# Mutating an antibody Fv against a SUI1 domain-containing protein

The target is a SUI1 domain-containing protein from Heterotrichida.

Target sequence: MSFGNSIVDDLEETTNTTNYVHVRIQKRNKRKCLTLIEGMPTDIDLKKVLKYFKKAFSCNGTIVINPETEEKIIQLTGDNRKEVEKFLKEEYIVPENCVKVHGT

Starting Fv, numbered sequentially along each chain: VH: EVQLVESGGGLVQPGGSLRLSCAASGFTFSKFNMNWVRQAPGKGLEWVSYIYHVLEFTYYADSVKGRFTISRDNAKNSLYLQMNSLRAEDTAVYYCARQLRKAKPNTLEIYFDYWGQGTLVTVSS VL: DIVMTQSPLSLPVTPGEPASISCRSSQSLVNYGGQNALDWYLQKPGQSPQLLIYLASNLDSGVPDRFSGSGSGTDFTLKISRVEAEDVGVYYCMQNLIGSTFGQGTRLEIK

All structures and binding outcomes here are computed predictions, and none has been measured.

## Variant 1

Heavy-chain Phe57→Asn / light-chain Tyr32→Phe is predicted to bind far worse than the starting design, which remains the incumbent. Originally, Phe57 lies against target Ile44, Asp45, Lys48 and Val49, while Tyr32 nestles among target Asn19, Tyr20, Val21, Pro41, Val94, Pro95 and Cys98 and hydrogen-bonds to the Gly39 backbone. The variant cannot be placed reliably, and neither mutation can be blamed alone.

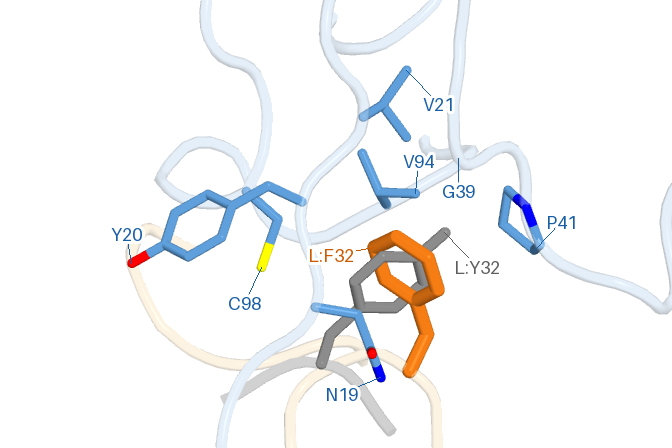
Light-chain Tyr32→Phe, old side chain gray and new orange, with target residues including Tyr20, Gly39 and Pro41 in blue. Here and below, any dashes link polar atoms that lie close in one sampled model; the discussion ignores those that don't recur across predictions.

## Variant 2

Heavy-chain Lys104→Thr / light-chain Asp60→Tyr is predicted to strengthen binding, and both mutations enter the incumbent. Residue 104 only grazes target Pro95 and Glu96 before and after, and residue 60 never holds a steady contact. The contacts do not explain the gain.

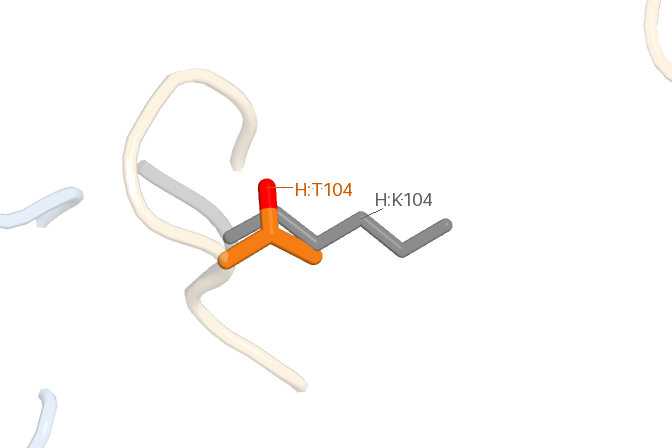
Heavy-chain Lys104→Thr, with no target residue near enough to draw.

## Variant 3

With heavy-chain Lys31→Arg / Phe57→Gln, predicted affinity decreases. Residue 31 stays out of the interface. Gln57 adds hydrogen bonds to the backbone of target Asp43 and Asp45 but gives up the ring's contact with Val49. Contacts shift elsewhere too, leaving the cause uncertain.

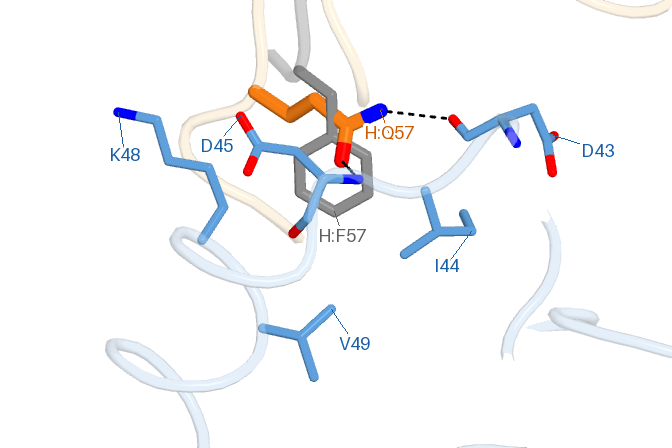
Heavy-chain Phe57→Gln beside target Asp43, Ile44, Asp45, Lys48 and Val49.

## Variant 4

Light-chain Tyr32→Phe alone is computed to be unfavorable. The ring keeps most of its neighbors but loses target Pro95 and the hydrogen bond to Gly39. In this background, the hydroxyl probably helps seat the ring.

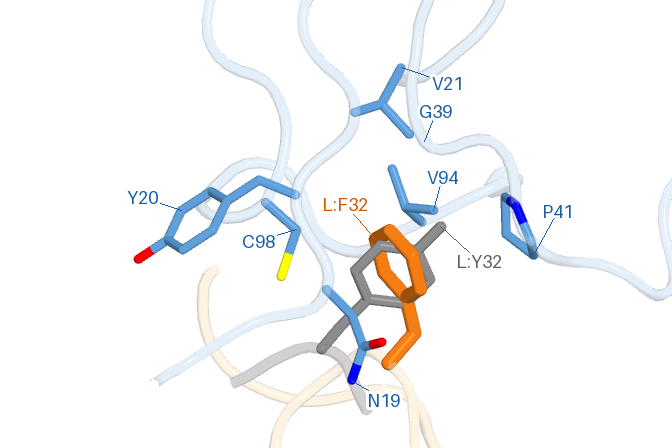
Light-chain Tyr32→Phe among target Tyr20, Val21, Gly39, Pro41 and Val94.

## Variant 5

Heavy-chain Leu55→Val / Phe57→Gly / light-chain Tyr32→Phe is predicted to bind more weakly. Val55 touches target Lys48, Val49 and Phe87 as well as Tyr52, the leucine's partner. Gly57, however, has no side chain to cover target Ile44 and Val49, and Phe32 again lacks the Gly39 bond. These losses may outweigh the added packing.

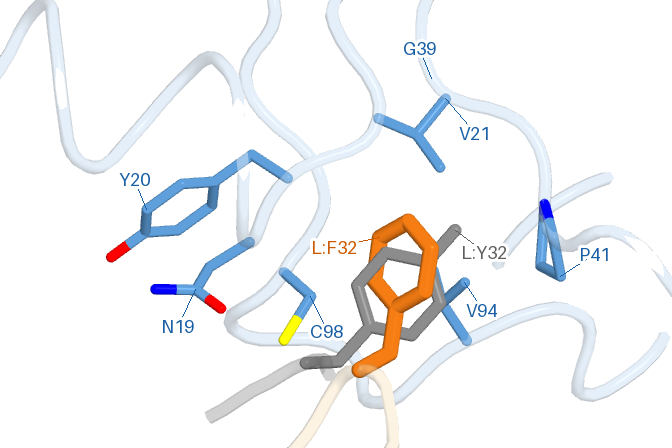
Light-chain Tyr32→Phe near target Asn19, Gly39, Pro41 and Cys98.

## Variant 6

Predicted affinity decreases sharply with heavy-chain Leu55→Ile / Glu56→Leu / Ala103→Ser. In the incumbent, Leu55 meets target Tyr52, the Glu56 backbone bonds to target Lys48, and Ala103 rests on target Tyr92 and Val94. No dependable complex emerges for the variant. Removing an acid near a lysine, or adding a hydroxyl to a nonpolar contact, could contribute.

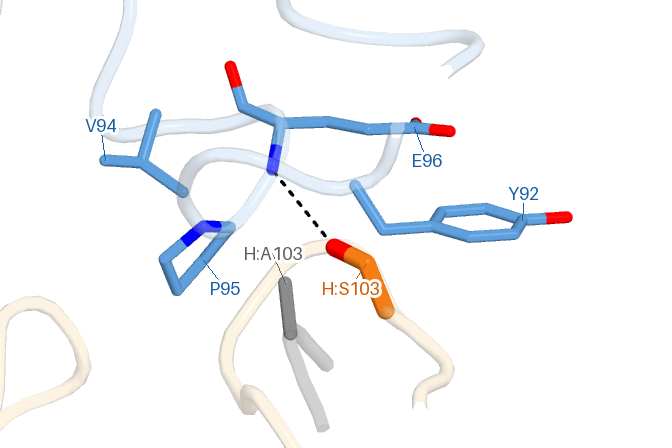
Heavy-chain Ala103→Ser beside target Tyr92, Val94, Pro95 and Glu96.

## Variant 7

Heavy-chain Pro105→Lys is predicted to weaken binding. The proline's backbone pairs with those of target Glu96 and Asn97. Lysine keeps Asn97, while the Glu96 bond passes to heavy-chain Thr104. Losing proline's rigidity may cost something in this setting.

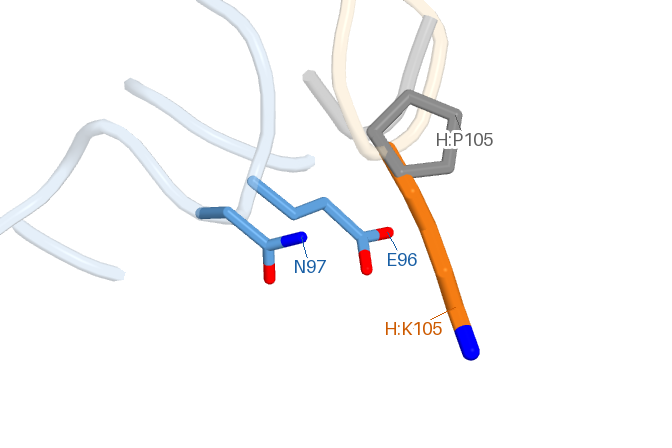
Heavy-chain Pro105→Lys beside target Glu96 and Asn97.

## Variant 8

Heavy-chain Phe57→Gln / Pro105→Lys / light-chain Tyr32→Phe is predicted to bind more tightly and becomes the incumbent. Gln57 bonds to the backbone of target Asp43 and Asp45, Lys105 retains backbone pairing with both Glu96 and Asn97, and Phe32 trades the Gly39 bond for one from its own backbone to target Asn19. Heavy-chain His53 gains a hydrogen bond to target Glu91, while light-chain Leu97 and Ile98 release target Thr42.

Each mutation has already appeared in a variant computed to be unfavorable. Together they may let the Fv settle slightly differently, so the credit belongs to the combination.

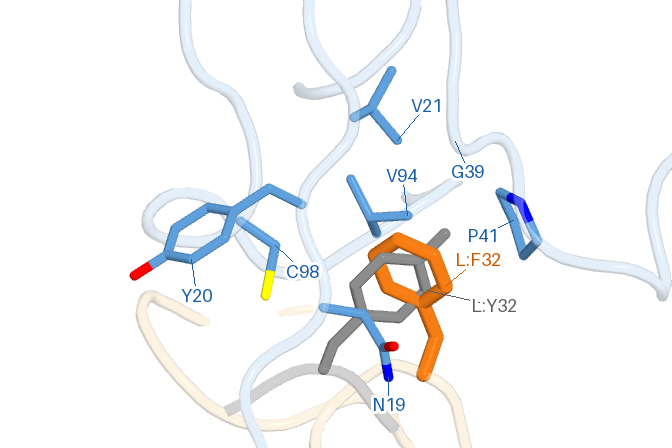
Light-chain Tyr32→Phe among target Asn19, Tyr20, Val21 and Pro41.

## Variant 9

Heavy-chain Arg101→Trp / Lys105→Asn is computed to be strongly unfavorable, with no trustworthy placement on the target. Arg101 forms a salt bridge with target Asp43 and hydrogen-bonds to the backbone of Tyr92 and Ile93, a network tryptophan cannot reproduce. That seems the likelier cause, since residue 105 works through its backbone, but this variant does not separate them.

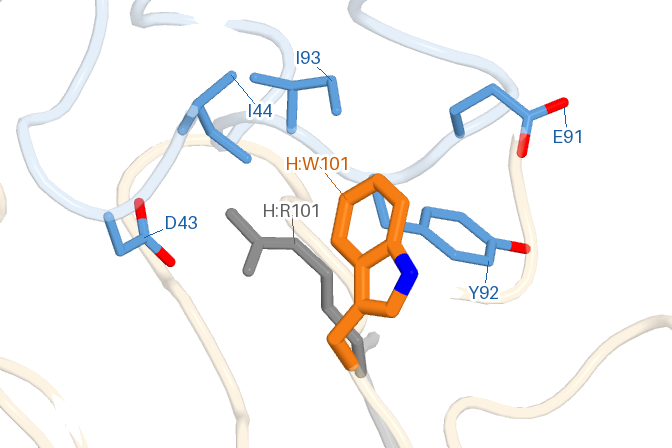
Heavy-chain Arg101→Trp, overlaid on the incumbent's pose, near target Asp43, Tyr92 and Ile93.

## Variant 10

Light-chain Val30→Leu leaves predicted affinity about the same, and the incumbent stays. Neither side chain engages the target consistently.

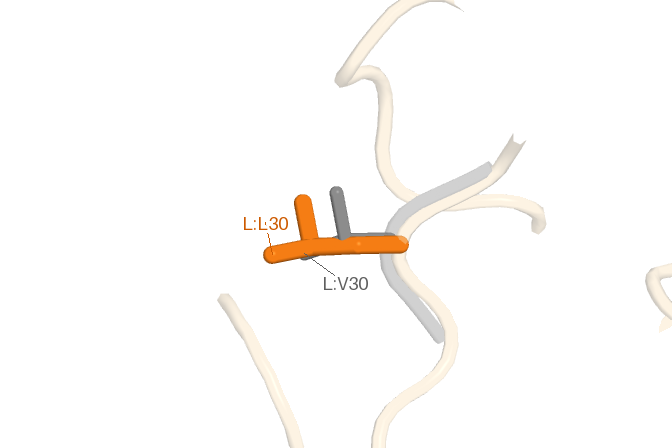
Light-chain Val30→Leu, with no target residue near enough to draw.

## Variant 11

Heavy-chain Asn106→Phe / light-chain Phe32→Trp is predicted to bind much more weakly. Phe106 touches target Asn97 but cannot make the asparagine's hydrogen bond to it. Trp32 keeps the phenylalanine's contacts and bonds to target Gly39, while heavy-chain Lys105 loses its pairing with target Glu96. Disturbed hydrogen bonding along CDR-H3 is a plausible cause, though tryptophan's bulk cannot be excluded.

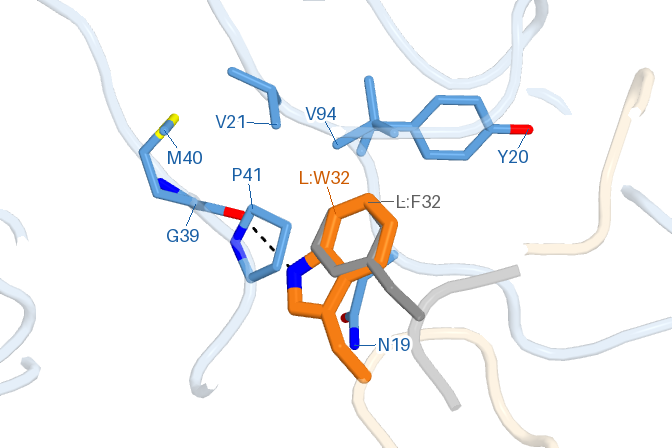
Light-chain Phe32→Trp among target Tyr20, Gly39, Met40 and Pro41.

## Variant 12

On its own, heavy-chain Arg101→Leu is predicted to weaken binding greatly, and no convincing complex forms. Leucine offers neither a charge for target Asp43 nor side-chain donors for the Tyr92 and Ile93 backbone. This isolated change suggests that the arginine anchors the interface.

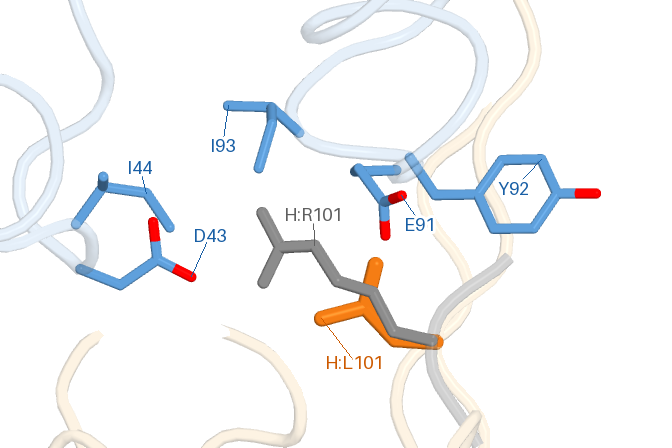
Heavy-chain Arg101→Leu, overlaid on the incumbent's pose, near target Asp43, Tyr92 and Ile93.

## Variant 13

Predicted affinity decreases with heavy-chain Ala103→Val / light-chain Phe32→Leu. Val103 keeps target Tyr92 and adds Pro95. Leu32 touches the same residues as phenylalanine but loses the backbone bond to target Asn19, and heavy-chain His53 lets go of target Glu91. A flat ring may fit better at position 32, although neither mutation is tested alone.

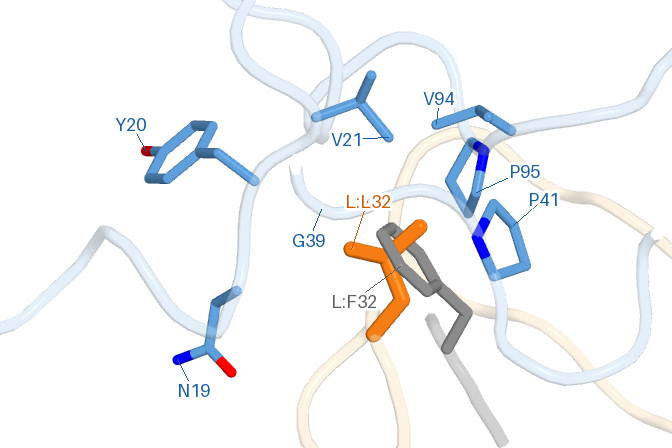
Light-chain Phe32→Leu among target Asn19, Tyr20, Pro41 and Val94.

## Variant 14

Heavy-chain Tyr52→Met is computed to be roughly neutral and is not kept. Methionine lies against target Ile44 as tyrosine does, so this contact apparently needs no ring.

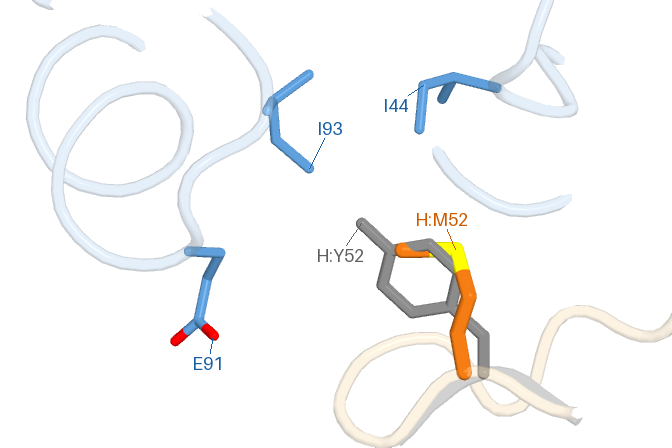
Heavy-chain Tyr52→Met near target Ile44, Glu91 and Ile93.

## Variant 15

Heavy-chain Leu55→Ile / light-chain Ile98→Asn is predicted to bind about as well as the incumbent, which stays. Both isomers at 55 cover target Lys48, Val49, Tyr52 and Phe87, a largely hydrophobic patch. Light-chain residue 98 makes no lasting contact in either form.

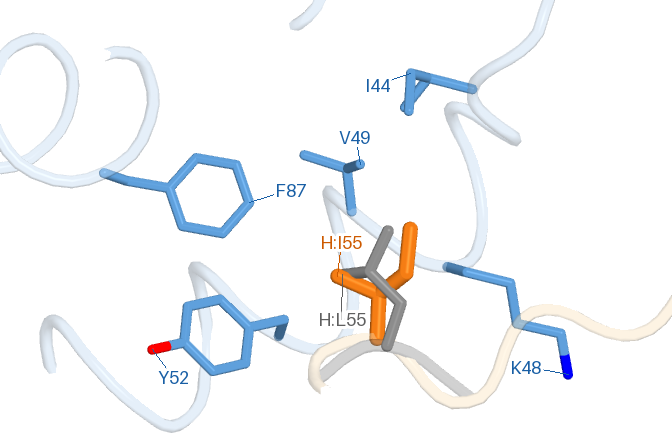
Heavy-chain Leu55→Ile beside target Lys48, Val49, Tyr52 and Phe87.

## Variant 16

With heavy-chain Tyr50→Val, predicted affinity increases, giving a new incumbent. Tyr50 only brushes target Asp43, and valine makes no steady contact. Nearby heavy-chain Tyr52, however, leaves target Ile44 to lie against Asp43 and hydrogen-bond to it. The benefit may be indirect, with the smaller residue making room for its neighbor.

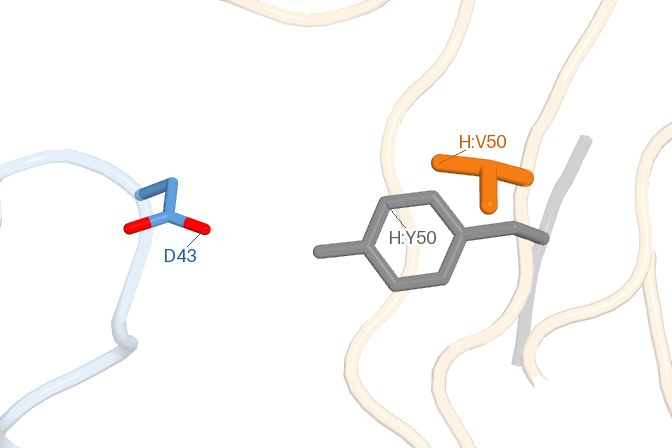
Heavy-chain Tyr50→Val near target Asp43.

## Variant 17

Heavy-chain Glu56→Ile / Arg101→Lys / Lys105→Arg is predicted to bind far worse. Ile56 gains a backbone bond to target Lys48, and Arg105 keeps its backbone pairing while adding contact with target Asn97. Lys101 preserves the salt bridge to target Asp43 but loses the bonds to Tyr92 and Ile93. Charge alone therefore seems insufficient at 101, though the other mutations may contribute.

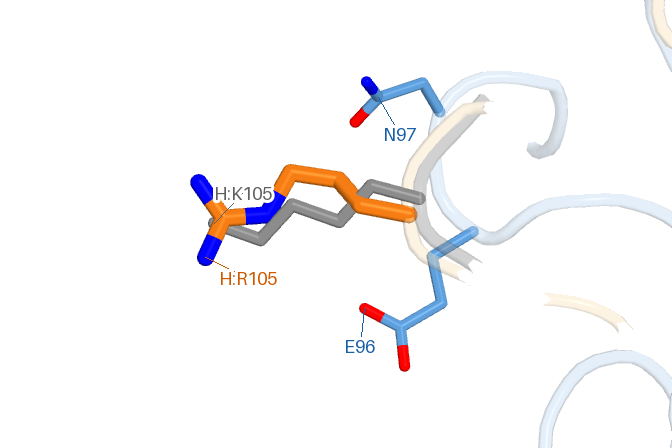
Heavy-chain Lys105→Arg beside target Glu96 and Asn97.

## Variant 18

Heavy-chain Tyr52→Arg / Ala103→Met / Asn106→Ser is computed to be highly unfavorable. The original residues contact target Asp43, Tyr92 and Asn97, respectively. Methionine might crowd the alanine's site and serine might fall short of Asn97, but without a reliable model of the complex these remain guesses.

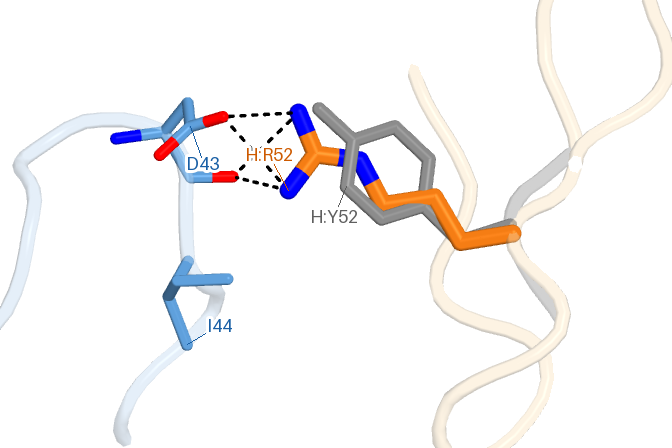
Heavy-chain Tyr52→Arg near target Asp43 and Ile44.

## The resulting design

Variant 16 is the overall best and is predicted to bind far better than the start. It carries heavy-chain Tyr50→Val / Phe57→Gln / Lys104→Thr / Pro105→Lys and light-chain Tyr32→Phe / Asp60→Tyr, and its interface is modelled with confidence.

Final Fv: VH: EVQLVESGGGLVQPGGSLRLSCAASGFTFSKFNMNWVRQAPGKGLEWVSVIYHVLEQTYYADSVKGRFTISRDNAKNSLYLQMNSLRAEDTAVYYCARQLRKATKNTLEIYFDYWGQGTLVTVSS VL: DIVMTQSPLSLPVTPGEPASISCRSSQSLVNFGGQNALDWYLQKPGQSPQLLIYLASNLYSGVPDRFSGSGSGTDFTLKISRVEAEDVGVYYCMQNLIGSTFGQGTRLEIK

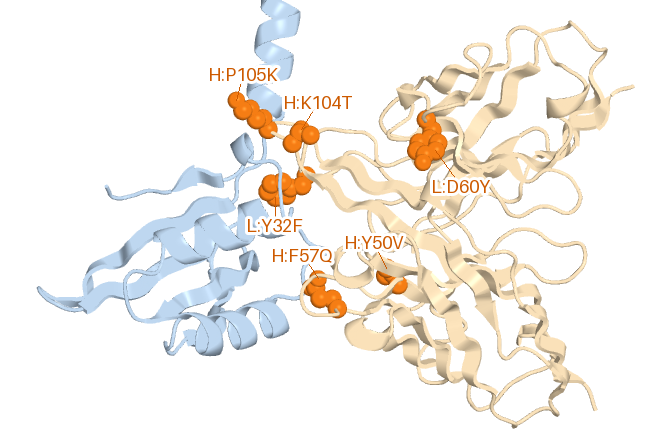
The whole final complex, target pale blue and binder pale orange, with side chains that differ from the start as orange spheres.

## What this target wants

The predictions most clearly favor arginine at heavy-chain 101, where its guanidinium links target Asp43 to the Tyr92 and Ile93 backbone. Further along that loop, they favor a small Ala103 against target Tyr92, backbone pairing from 104 and 105 to target Glu96 and Asn97, and a hydrogen-bonding Asn106. Positions 103 and 106 are only ever changed alongside others, so those preferences are tentative.

In CDR-H2, the models favor aliphatic residues at 54 and 55 over target Val49, Tyr52 and Phe87, and valine at 50 with heavy-chain Tyr52 reaching target Asp43. At light-chain 32, a single aromatic ring suits the surface around target Tyr20, Pro41 and Val94. Phenylalanine there is favored only in company with heavy-chain Gln57 and Lys105, so these are best kept as a set.

The predictions argue against replacing heavy-chain Arg101 and, less directly, against shortening heavy-chain 57 to glycine or asparagine, replacing heavy-chain Asn106, or putting leucine or tryptophan at light-chain 32.